Fitting a nanobody to the loop and strand edge of KhpA

This site posed a mixed chemical problem: a binder had to cover hydrophobic side chains on helices and strands while also accommodating a charged, glycine-rich loop and exposed backbone groups. Burying such polar groups costs energy unless the binder replaces the hydrogen bonds they made with water. The target was the RNA-binding protein KhpA from candidate phyla bacteria, possibly just one domain of it.

Target sequence: MKSFLEHLIKQLVNNPDEVVIDELREESGNFLYTITVSPQDMGIVIGKDGNTINSIRNLAKAKAIKDNVRIGIQLNEVYDNN

Starting nanobody: QVQLAESGGGLVQAGGSLRLSCAASGRTDSILYMGWFRQAPGKERDFVAGIIASDGRTYYADSVKGRFTITRDNYKNTLYLQMDSLKPEDTAVYYCKGIYIDDYTGSINTVWGQGTLVTVSS

The two are predicted to dock like this:
Amino acid sequence: MKSFLEHLIKQLVNNPDEVVIDELREESGNFLYTITVSPQDMGIVIGKDGNTINSIRNLAKAKAIKDNVRIGIQLNEVYDNN
Amino acid sequence: QVQLAESGGGLVQAGGSLRLSCAASGRTDSILYMGWFRQAPGKERDFVAGIIASDGRTYYADSVKGRFTITRDNYKNTLYLQMDSLKPEDTAVYYCKGIYIDDYTGSINTVWGQGTLVTVSS
């Protein structure tokens, strides 16, 4: 899952070297994936209509079902410090 | 959880202006995205304008560029759509969309308002 998200997100963004996927295994046995991208790429990941992040989440959930695991997807909040 | 409530719709003549508001309530510090969509009778819900919470970047549909302005008051967690130079083809129900993180589950959730009607008469 982590490498799947890394590959997918790095193909979408302008700053692939700033992409970080953090994996946390919760005590329930579920996994939480936190996506970090540059602030300039946050708009690409979310999409102008907010549908890109939903598509990423849906693809990840489809893979999780196939792999028989339960996951959550989260974006790390990064604000423009301009 | 986040709830959205739109207001400011109404009847206006072509060339006129309206300002729509979308009040966000609940866990508004977890909002990643807010946007305006519209649905004309017999049509699908179309994107109008959006704003990214992290950097304030805005997006517009080509049909509204230069006429509509999206803004967000981060202190009030209220999204605005200033609509100028209105045309009959702008007649639709306007919906507010939010994308937020559920702090309890960590999941990314989508929420919609109930919509506000804008009618532009020729």

All structures and outcomes here were computed, so every statement about binding is a prediction without an affinity measurement behind it. Numbering runs sequentially along each chain, not by an antibody scheme. A script chose the edits, all in the binder, and each variant was built on and compared with the best design so far, called the incumbent.

1. G106I+I108V was predicted to impair binding, and the starting design remained the incumbent. In the binder's CDR3, Gly106 had grazed target Leu32, Ile73 and Gln74, while Ile108 had packed against target Ile53 and the Ile73 to Leu75 strand and used its backbone to hydrogen-bond to target Arg57. The variant could not be placed reliably. Crowding at 106 or lost hydrophobic surface at 108 could each have been responsible.

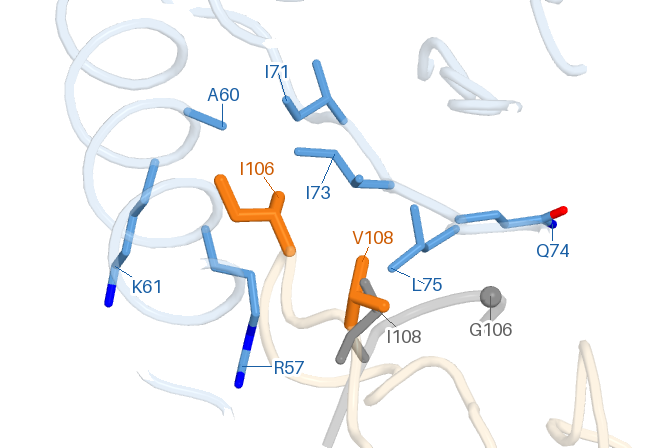
G106I+I108V is shown near target Arg57, Ile73, Gln74 and Leu75, with old side chains gray, new ones orange and target residues blue. Only one of the repeated predictions is pictured each time, with dashes for its possible hydrogen bonds; the text goes by what most predictions agree on, which may be fewer bonds.

2. Y33F+I99W made a poorer predicted binder and was dropped. Binder Tyr33, in CDR1, had lain against target Ile46, Lys48, Asp49 and Gly50 and hydrogen-bonded to the Lys48 backbone. Binder Ile99, in CDR3, had rested on target Gly50. No dependable pose emerged. Phenylalanine lacks the hydroxyl for that bond, and tryptophan may have been too large beside the loop, but the two effects were not separated.

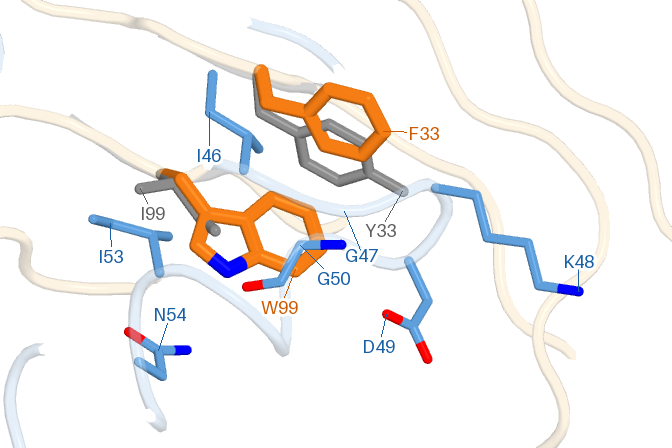
Y33F+I99W is laid onto the earlier pose, beside target Ile46 to Gly50.

3. With Y33A+D55G, computed binding went down, and the incumbent stayed. Alanine removed both the ring and the hydroxyl that binder Tyr33 had offered the target loop, whereas Asp55, in CDR2, had only brushed target Pro39 and Gln40. The binding mode became uncertain. The tyrosine was the likelier loss, although glycine could also have loosened CDR2.

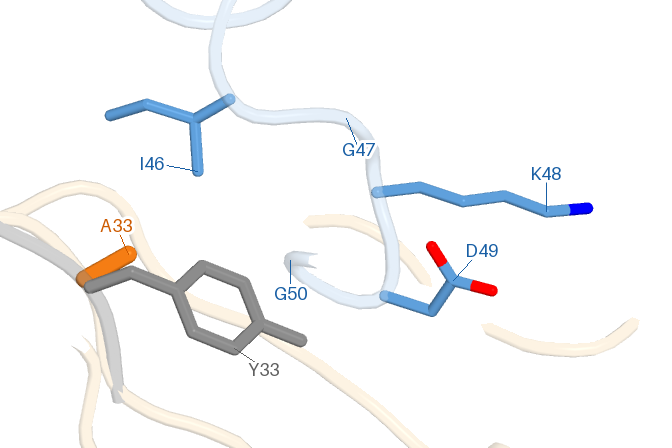
Y33A is superimposed on the earlier pose, with target Ile46, Lys48 and Asp49.

4. I101F was predicted to improve binding and became the incumbent. Ile101, in the binder's CDR3, had made only glancing contact with target Gln74, Leu75 and Glu77. Phenylalanine packed against target Leu32 and Gln74, probably because its longer, flat side chain reached across the strand surface. That apparently outweighed the loss of packing between binder Ser54 and target Met42.

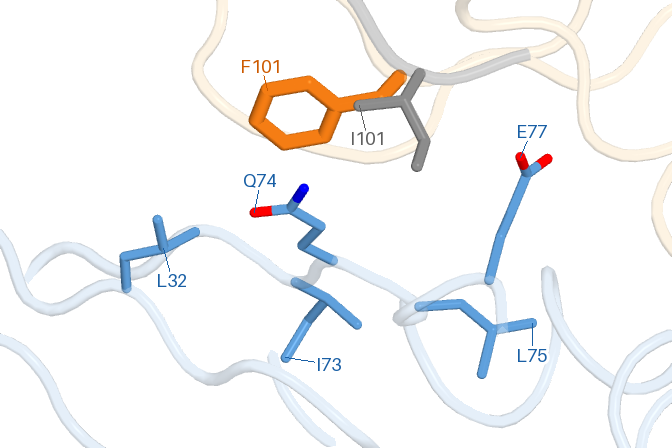
I101F is shown with target Leu32, Gln74, Leu75 and Glu77.

5. F101I+S107T made the modelled interaction much weaker and was discarded. It withdrew the ring from target Leu32 and Gln74 and altered CDR3 Ser107, which had hydrogen-bonded to the backbone of target Ile73. The complex had no trustworthy arrangement. Threonine retains a hydroxyl, but its extra methyl may have fitted badly against the strand, adding to the cost of the reversion.

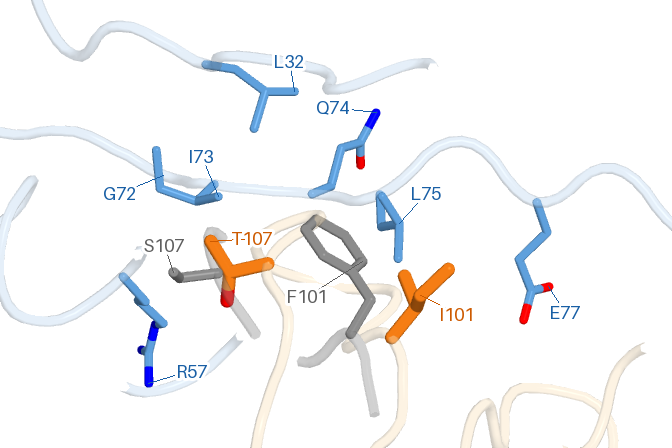
F101I+S107T appears beside target Leu32 and Gly72 to Leu75.

6. Y33L+G106N was predicted to be very harmful, leaving the incumbent in place. Leucine kept binder position 33 hydrophobic but could not hydrogen-bond to the target Lys48 backbone as tyrosine had. Asparagine added a side chain where binder Gly106 had skimmed target Leu32, Gly72 and Ile73. With both changed and the pose unresolved, neither could be singled out.

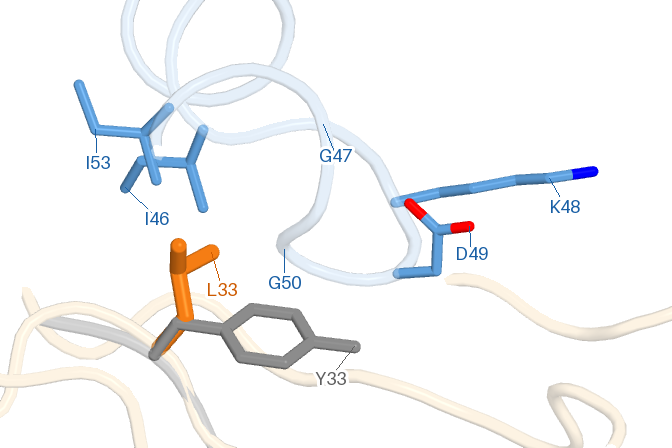
Y33L is overlaid on the earlier pose, near target Ile46 to Gly50.

7. Y33V on its own sent computed binding sharply down and was rejected. No convincing complex formed once binder Tyr33 was gone from the target's Ile46 to Gly50 stretch. This isolated the position: a short, branched side chain was no substitute. The result suggested a need for the ring, the hydroxyl or both, consistent with the earlier paired replacements.

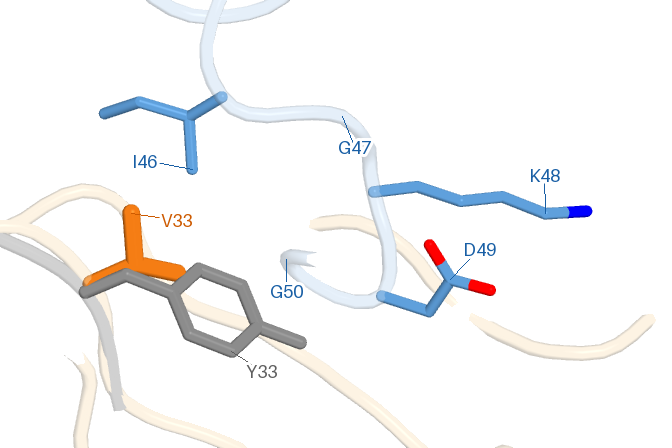
Y33V is laid onto the earlier pose, facing target Ile46, Lys48 and Asp49.

8. S54A+I108L was a better predicted binder, and both edits were carried forward. Ala54, in CDR2, touched target Met42 and Tyr79 as lightly as serine had. Binder Leu108 preserved the packing on target Ile53 and Ile73 and the backbone pairing with Ile73, but gave up contact with target Gln74 and the hydrogen bond to target Arg57. Binder Ile99 also stopped packing on target Ile53. These contacts did not explain the gain.

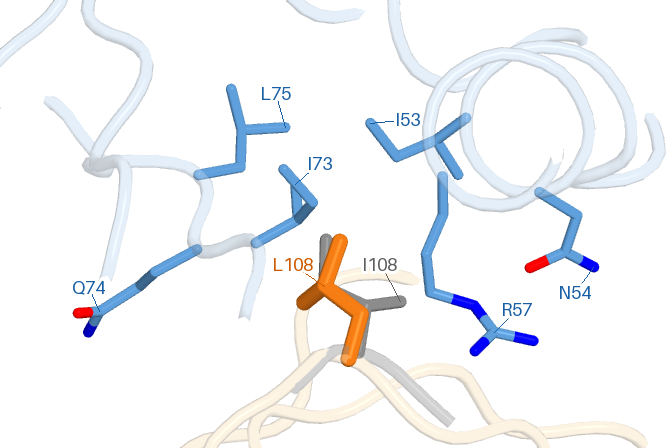
I108L is shown among target Ile53, Arg57, Ile73 and Leu75.

9. S107K was predicted to impair binding severely, so the incumbent was retained. Binder Ser107 had sat against target Gly72 and hydrogen-bonded to the Ile73 backbone, whereas the lysine variant found no reliable placement. Losing that bond may have mattered, as may bringing a flexible, positive side chain to a surface that included target Arg57 and Lys61.

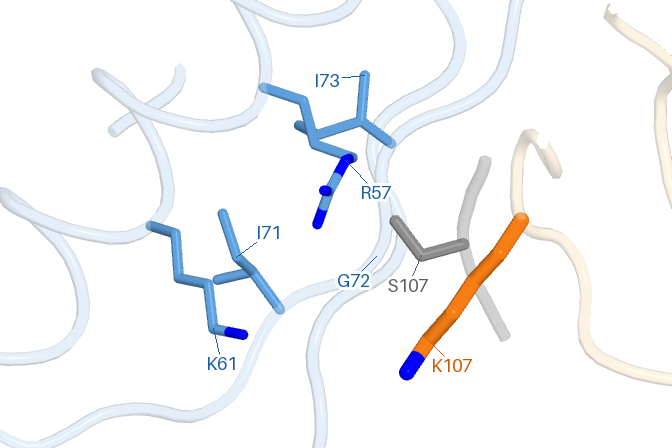
S107K is drawn with target Arg57, Lys61, Gly72 and Ile73.

10. With L32N+T110H, the modelled interaction became far weaker, and neither edit was kept. The binder's Leu32, in CDR1, had packed against target Glu77, and its Thr110, in CDR3, had hydrogen-bonded to target Asn54. The variant's position on the target was uncertain. Making the leucine polar or the threonine bulkier could each have disturbed the fit.

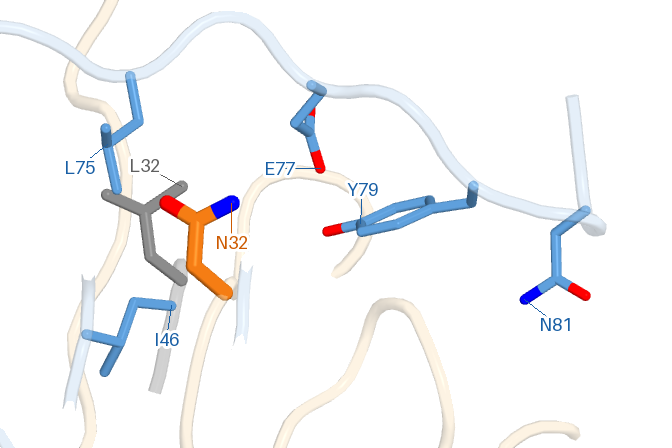
L32N appears near target Ile46, Leu75, Glu77 and Tyr79.

11. F101N+T110D drove computed binding strongly up and took over as incumbent. Binder Asn101 left target Leu32 but still packed on Gln74, and it formed hydrogen bonds to the target Leu75 backbone and to Glu77. Binder Asp110 lost threonine's bond to target Asn54 and stayed only loosely in touch. Elsewhere, binder Ile52, Ala54 and Leu108 gained packing on target Met42, Pro39 and Leu75, respectively, while binder Tyr33 lost target Gly50 and binder Lys97 lost its bond to target Asn51. An amide satisfying exposed strand backbone was a plausible explanation, though the pair shared the credit.

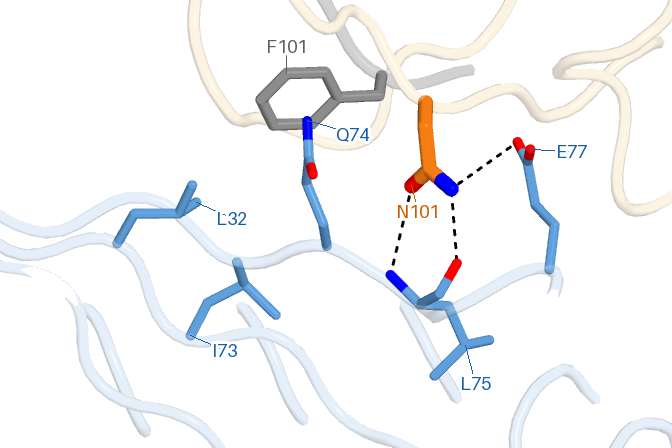
F101N is shown against target Gln74, Leu75 and Glu77.

12. I52R+N101D gave a much poorer predicted binder and was set aside. Ile52, in CDR2, had covered target Met42, Gly43 and Ile46, a nonpolar patch ill suited to arginine. Aspartate at binder position 101 lacked the amide donor available for the target Leu75 backbone and brought negative charge near target Glu77. Either mismatch might explain why no clear pose was obtained.

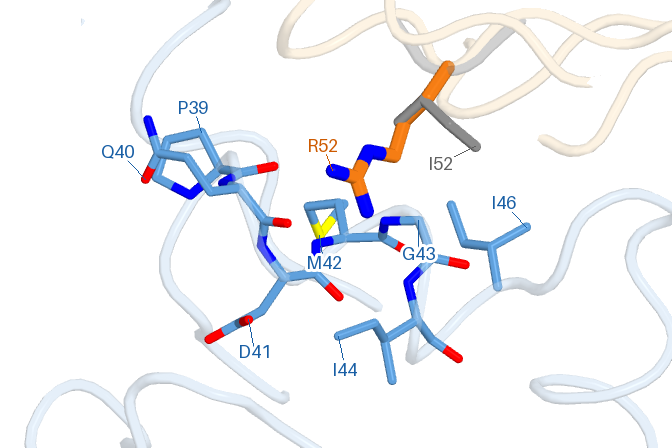
I52R is superimposed on the earlier pose, by target Met42, Gly43 and Ile46.

13. D29Q+G50K was predicted to be highly harmful and was not adopted. Binder Asp29, in CDR1, had been at the fringe of target Glu77, and binder Gly50, in CDR2, had just reached target Lys48. The complex could not be modelled with confidence. A lysine replacing that glycine may have crowded the loop and repelled Lys48, although it was not tested alone.

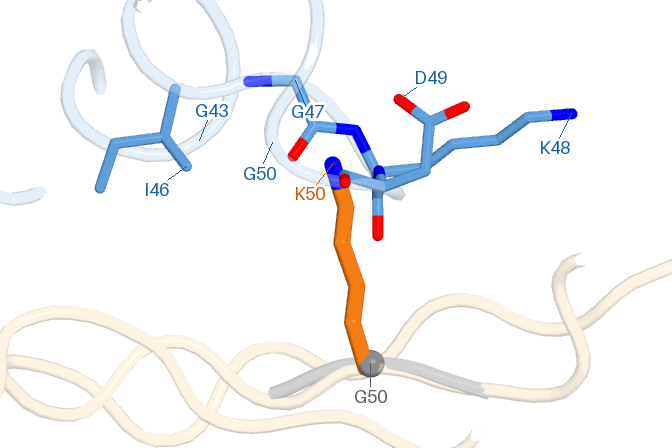
G50K is overlaid on the earlier pose, near target Ile46, Lys48 and Asp49.

14. Computed binding fell steeply with D29N+R57L, and the incumbent held. Binder Asn29 remained peripheral, near target Glu77 and Tyr79. In CDR2, leucine lost the faint contact that binder Arg57 had made with target Gln40. Binder Tyr59 gained a hydrogen bond to the target Gly43 backbone, while binder Ala54 stopped packing on target Pro39. Such modest shifts did not account for so large a drop.

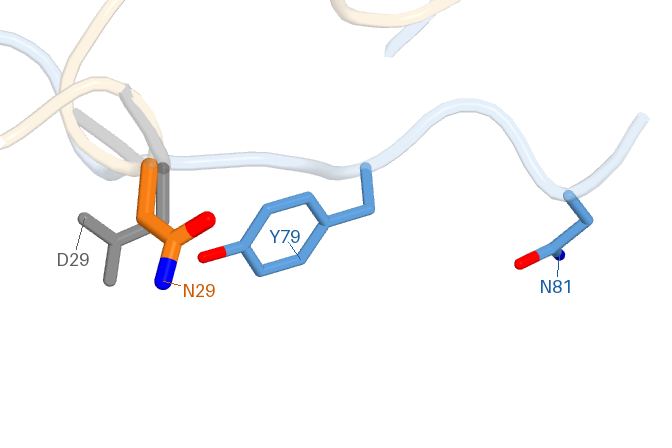
D29N is drawn beside target Tyr79 and Asn81.

15. A53S+S107Y strengthened the modelled interaction and became the incumbent. Ser53, in CDR2, brushed target Tyr79, where alanine had made no lasting contact. Binder Ser107 had by then been only loosely against target Gly72 to Gln74, but tyrosine packed on target Glu26, Leu32 and Gly72 and hydrogen-bonded to Glu26. The backbone of binder Gly106 also gained a bond to target Gln74. The tyrosine probably contributed more, suggesting that size alone had not been the trouble with lysine there.

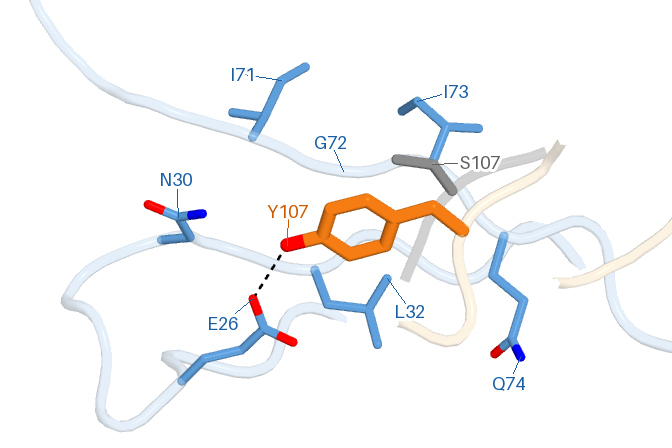
S107Y is shown with target Glu26, Leu32, Gly72 and Gln74.

16. D29S+S30F was predicted to be helpful, and both CDR1 edits were kept. Position 29 lost a hydrogen bond from its backbone to target Tyr79, but binder Phe30 packed on target Glu77 and Tyr79, where serine had merely grazed Glu77. Binder Ala54 and Asp55 gained packing on target Val78 and Pro39, respectively, and binder Leu108 lost target Gln74. Aromatic coverage of the target's tail was a likely benefit, though removing an acid near Glu77 could also have helped.

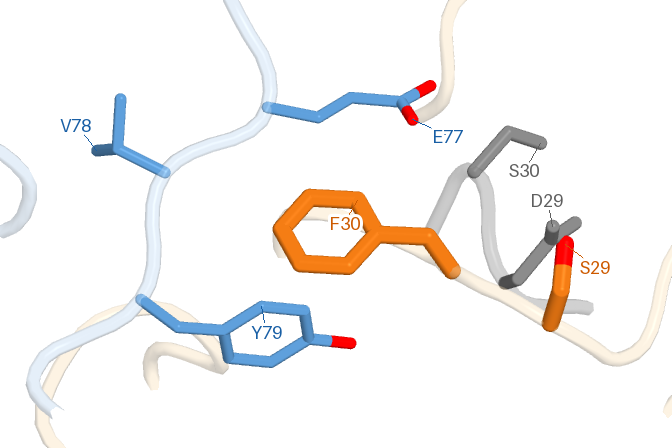
D29S+S30F appears alongside target Glu77, Val78 and Tyr79.

17. Y59Q+N101Y weakened the modelled interaction greatly and was dropped. Binder Tyr59, in CDR2, had packed against target Lys48, while binder Asn101 had contacted target Gln74 and bonded to the Leu75 backbone. No credible pose remained. Phenylalanine had once been accommodated at 101, so the lost amide bond or the lost ring at 59 seemed likelier causes than bulk alone.

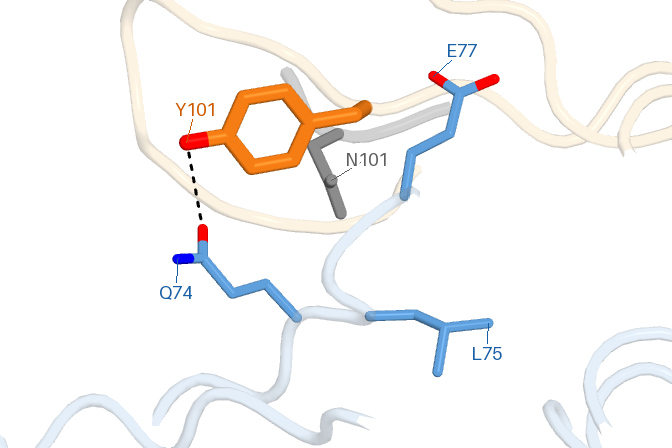
N101Y is drawn with target Gln74, Leu75 and Glu77.

18. L32T+D55N was a far poorer predicted binder and left the incumbent unchanged. The binder's Leu32 had packed on target Leu75 and Glu77, whereas threonine contacted target Ile46 instead. Binder Asn55 exchanged packing on target Pro39 for a hydrogen bond to its backbone. The new bond evidently did not compensate, and the lost leucine packing was a plausible but unisolated cause.

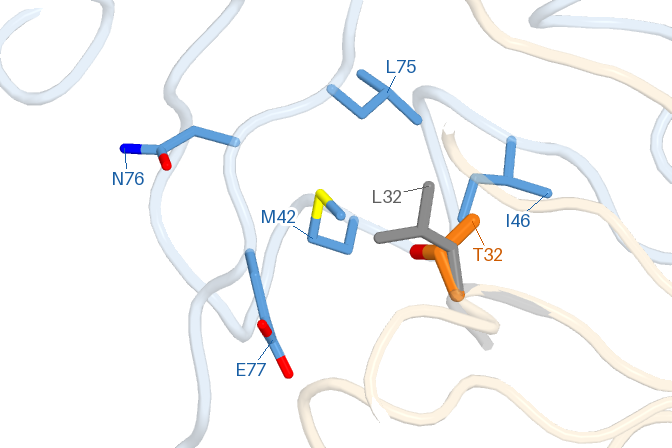
L32T is shown among target Ile46, Leu75 and Glu77.

19. N101I alone was predicted to impair binding heavily and was rejected. Isoleucine only skimmed target Gln74 and Leu75 and could not make asparagine's bond to the Leu75 backbone. Binder Gly106 lost its bond to target Gln74, and binder Ala54 lost target Val78. A new salt bridge from binder Asp110 to target Arg57, and renewed packing of binder Leu108 on target Gln74, did not make up for this. The comparison supported a real role for Asn101 in the modelled interface.

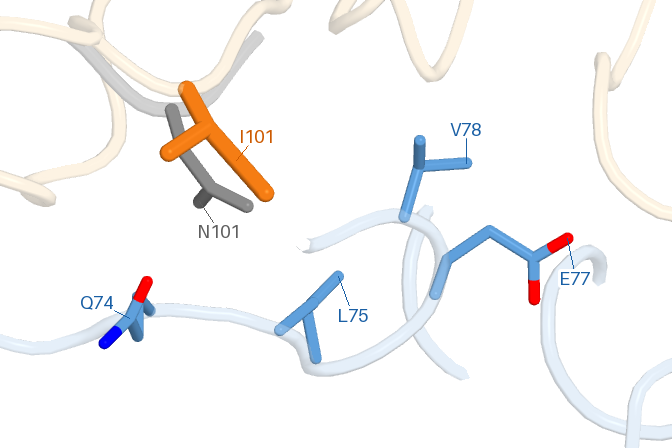
N101I is shown near target Gln74, Leu75, Glu77 and Val78.

The best design overall was variant 16, a far better predicted binder than the start, with a confidently modelled interface. It carried D29S+S30F+A53S+S54A+I101N+S107Y+I108L+T110D.

Final nanobody: QVQLAESGGGLVQAGGSLRLSCAASGRTSFILYMGWFRQAPGKERDFVAGIISADGRTYYADSVKGRFTITRDNYKNTLYLQMDSLKPEDTAVYYCKGIYNDDYTGYLNDVWGQGTLVTVSS

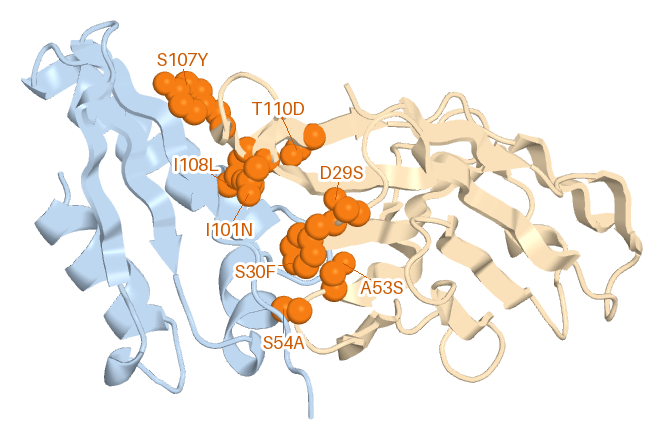
The whole final complex is shown with the target pale blue, the binder pale orange and side chains that differ from the start as orange spheres.

At the target's Lys48 to Gly50 loop, the predictions favored keeping binder Tyr33, with its ring for packing and hydroxyl for the Lys48 backbone. Binder Phe37, Phe47 and Tyr59 supplied further aromatic cover, and Lys97 bonded to the target Asp49 backbone, although these were not tested individually. Beside the loop, nonpolar binder Ile52 and small Ala54 fitted the helical patch around target Met42.

Along the target strand, the predictions favored a small polar amide at binder position 101 for the Leu75 backbone, tyrosine at 107 reaching target Glu26, and leucine at 108 against target Ile53, Ile73 and Leu75. Binder Phe30 and Leu32 gave hydrophobic cover around target Glu77. Most of these preferences came from paired edits and so remained tentative.

The clearest things to avoid, on single-edit predictions, were valine at binder position 33, lysine at 107 and isoleucine at 101. Paired edits also argued against positive charges at 50 or 52, polar residues at 32 and replacing Gly106. Overall, the predictions favored close packing combined with hydrogen bonds to the target's exposed backbone.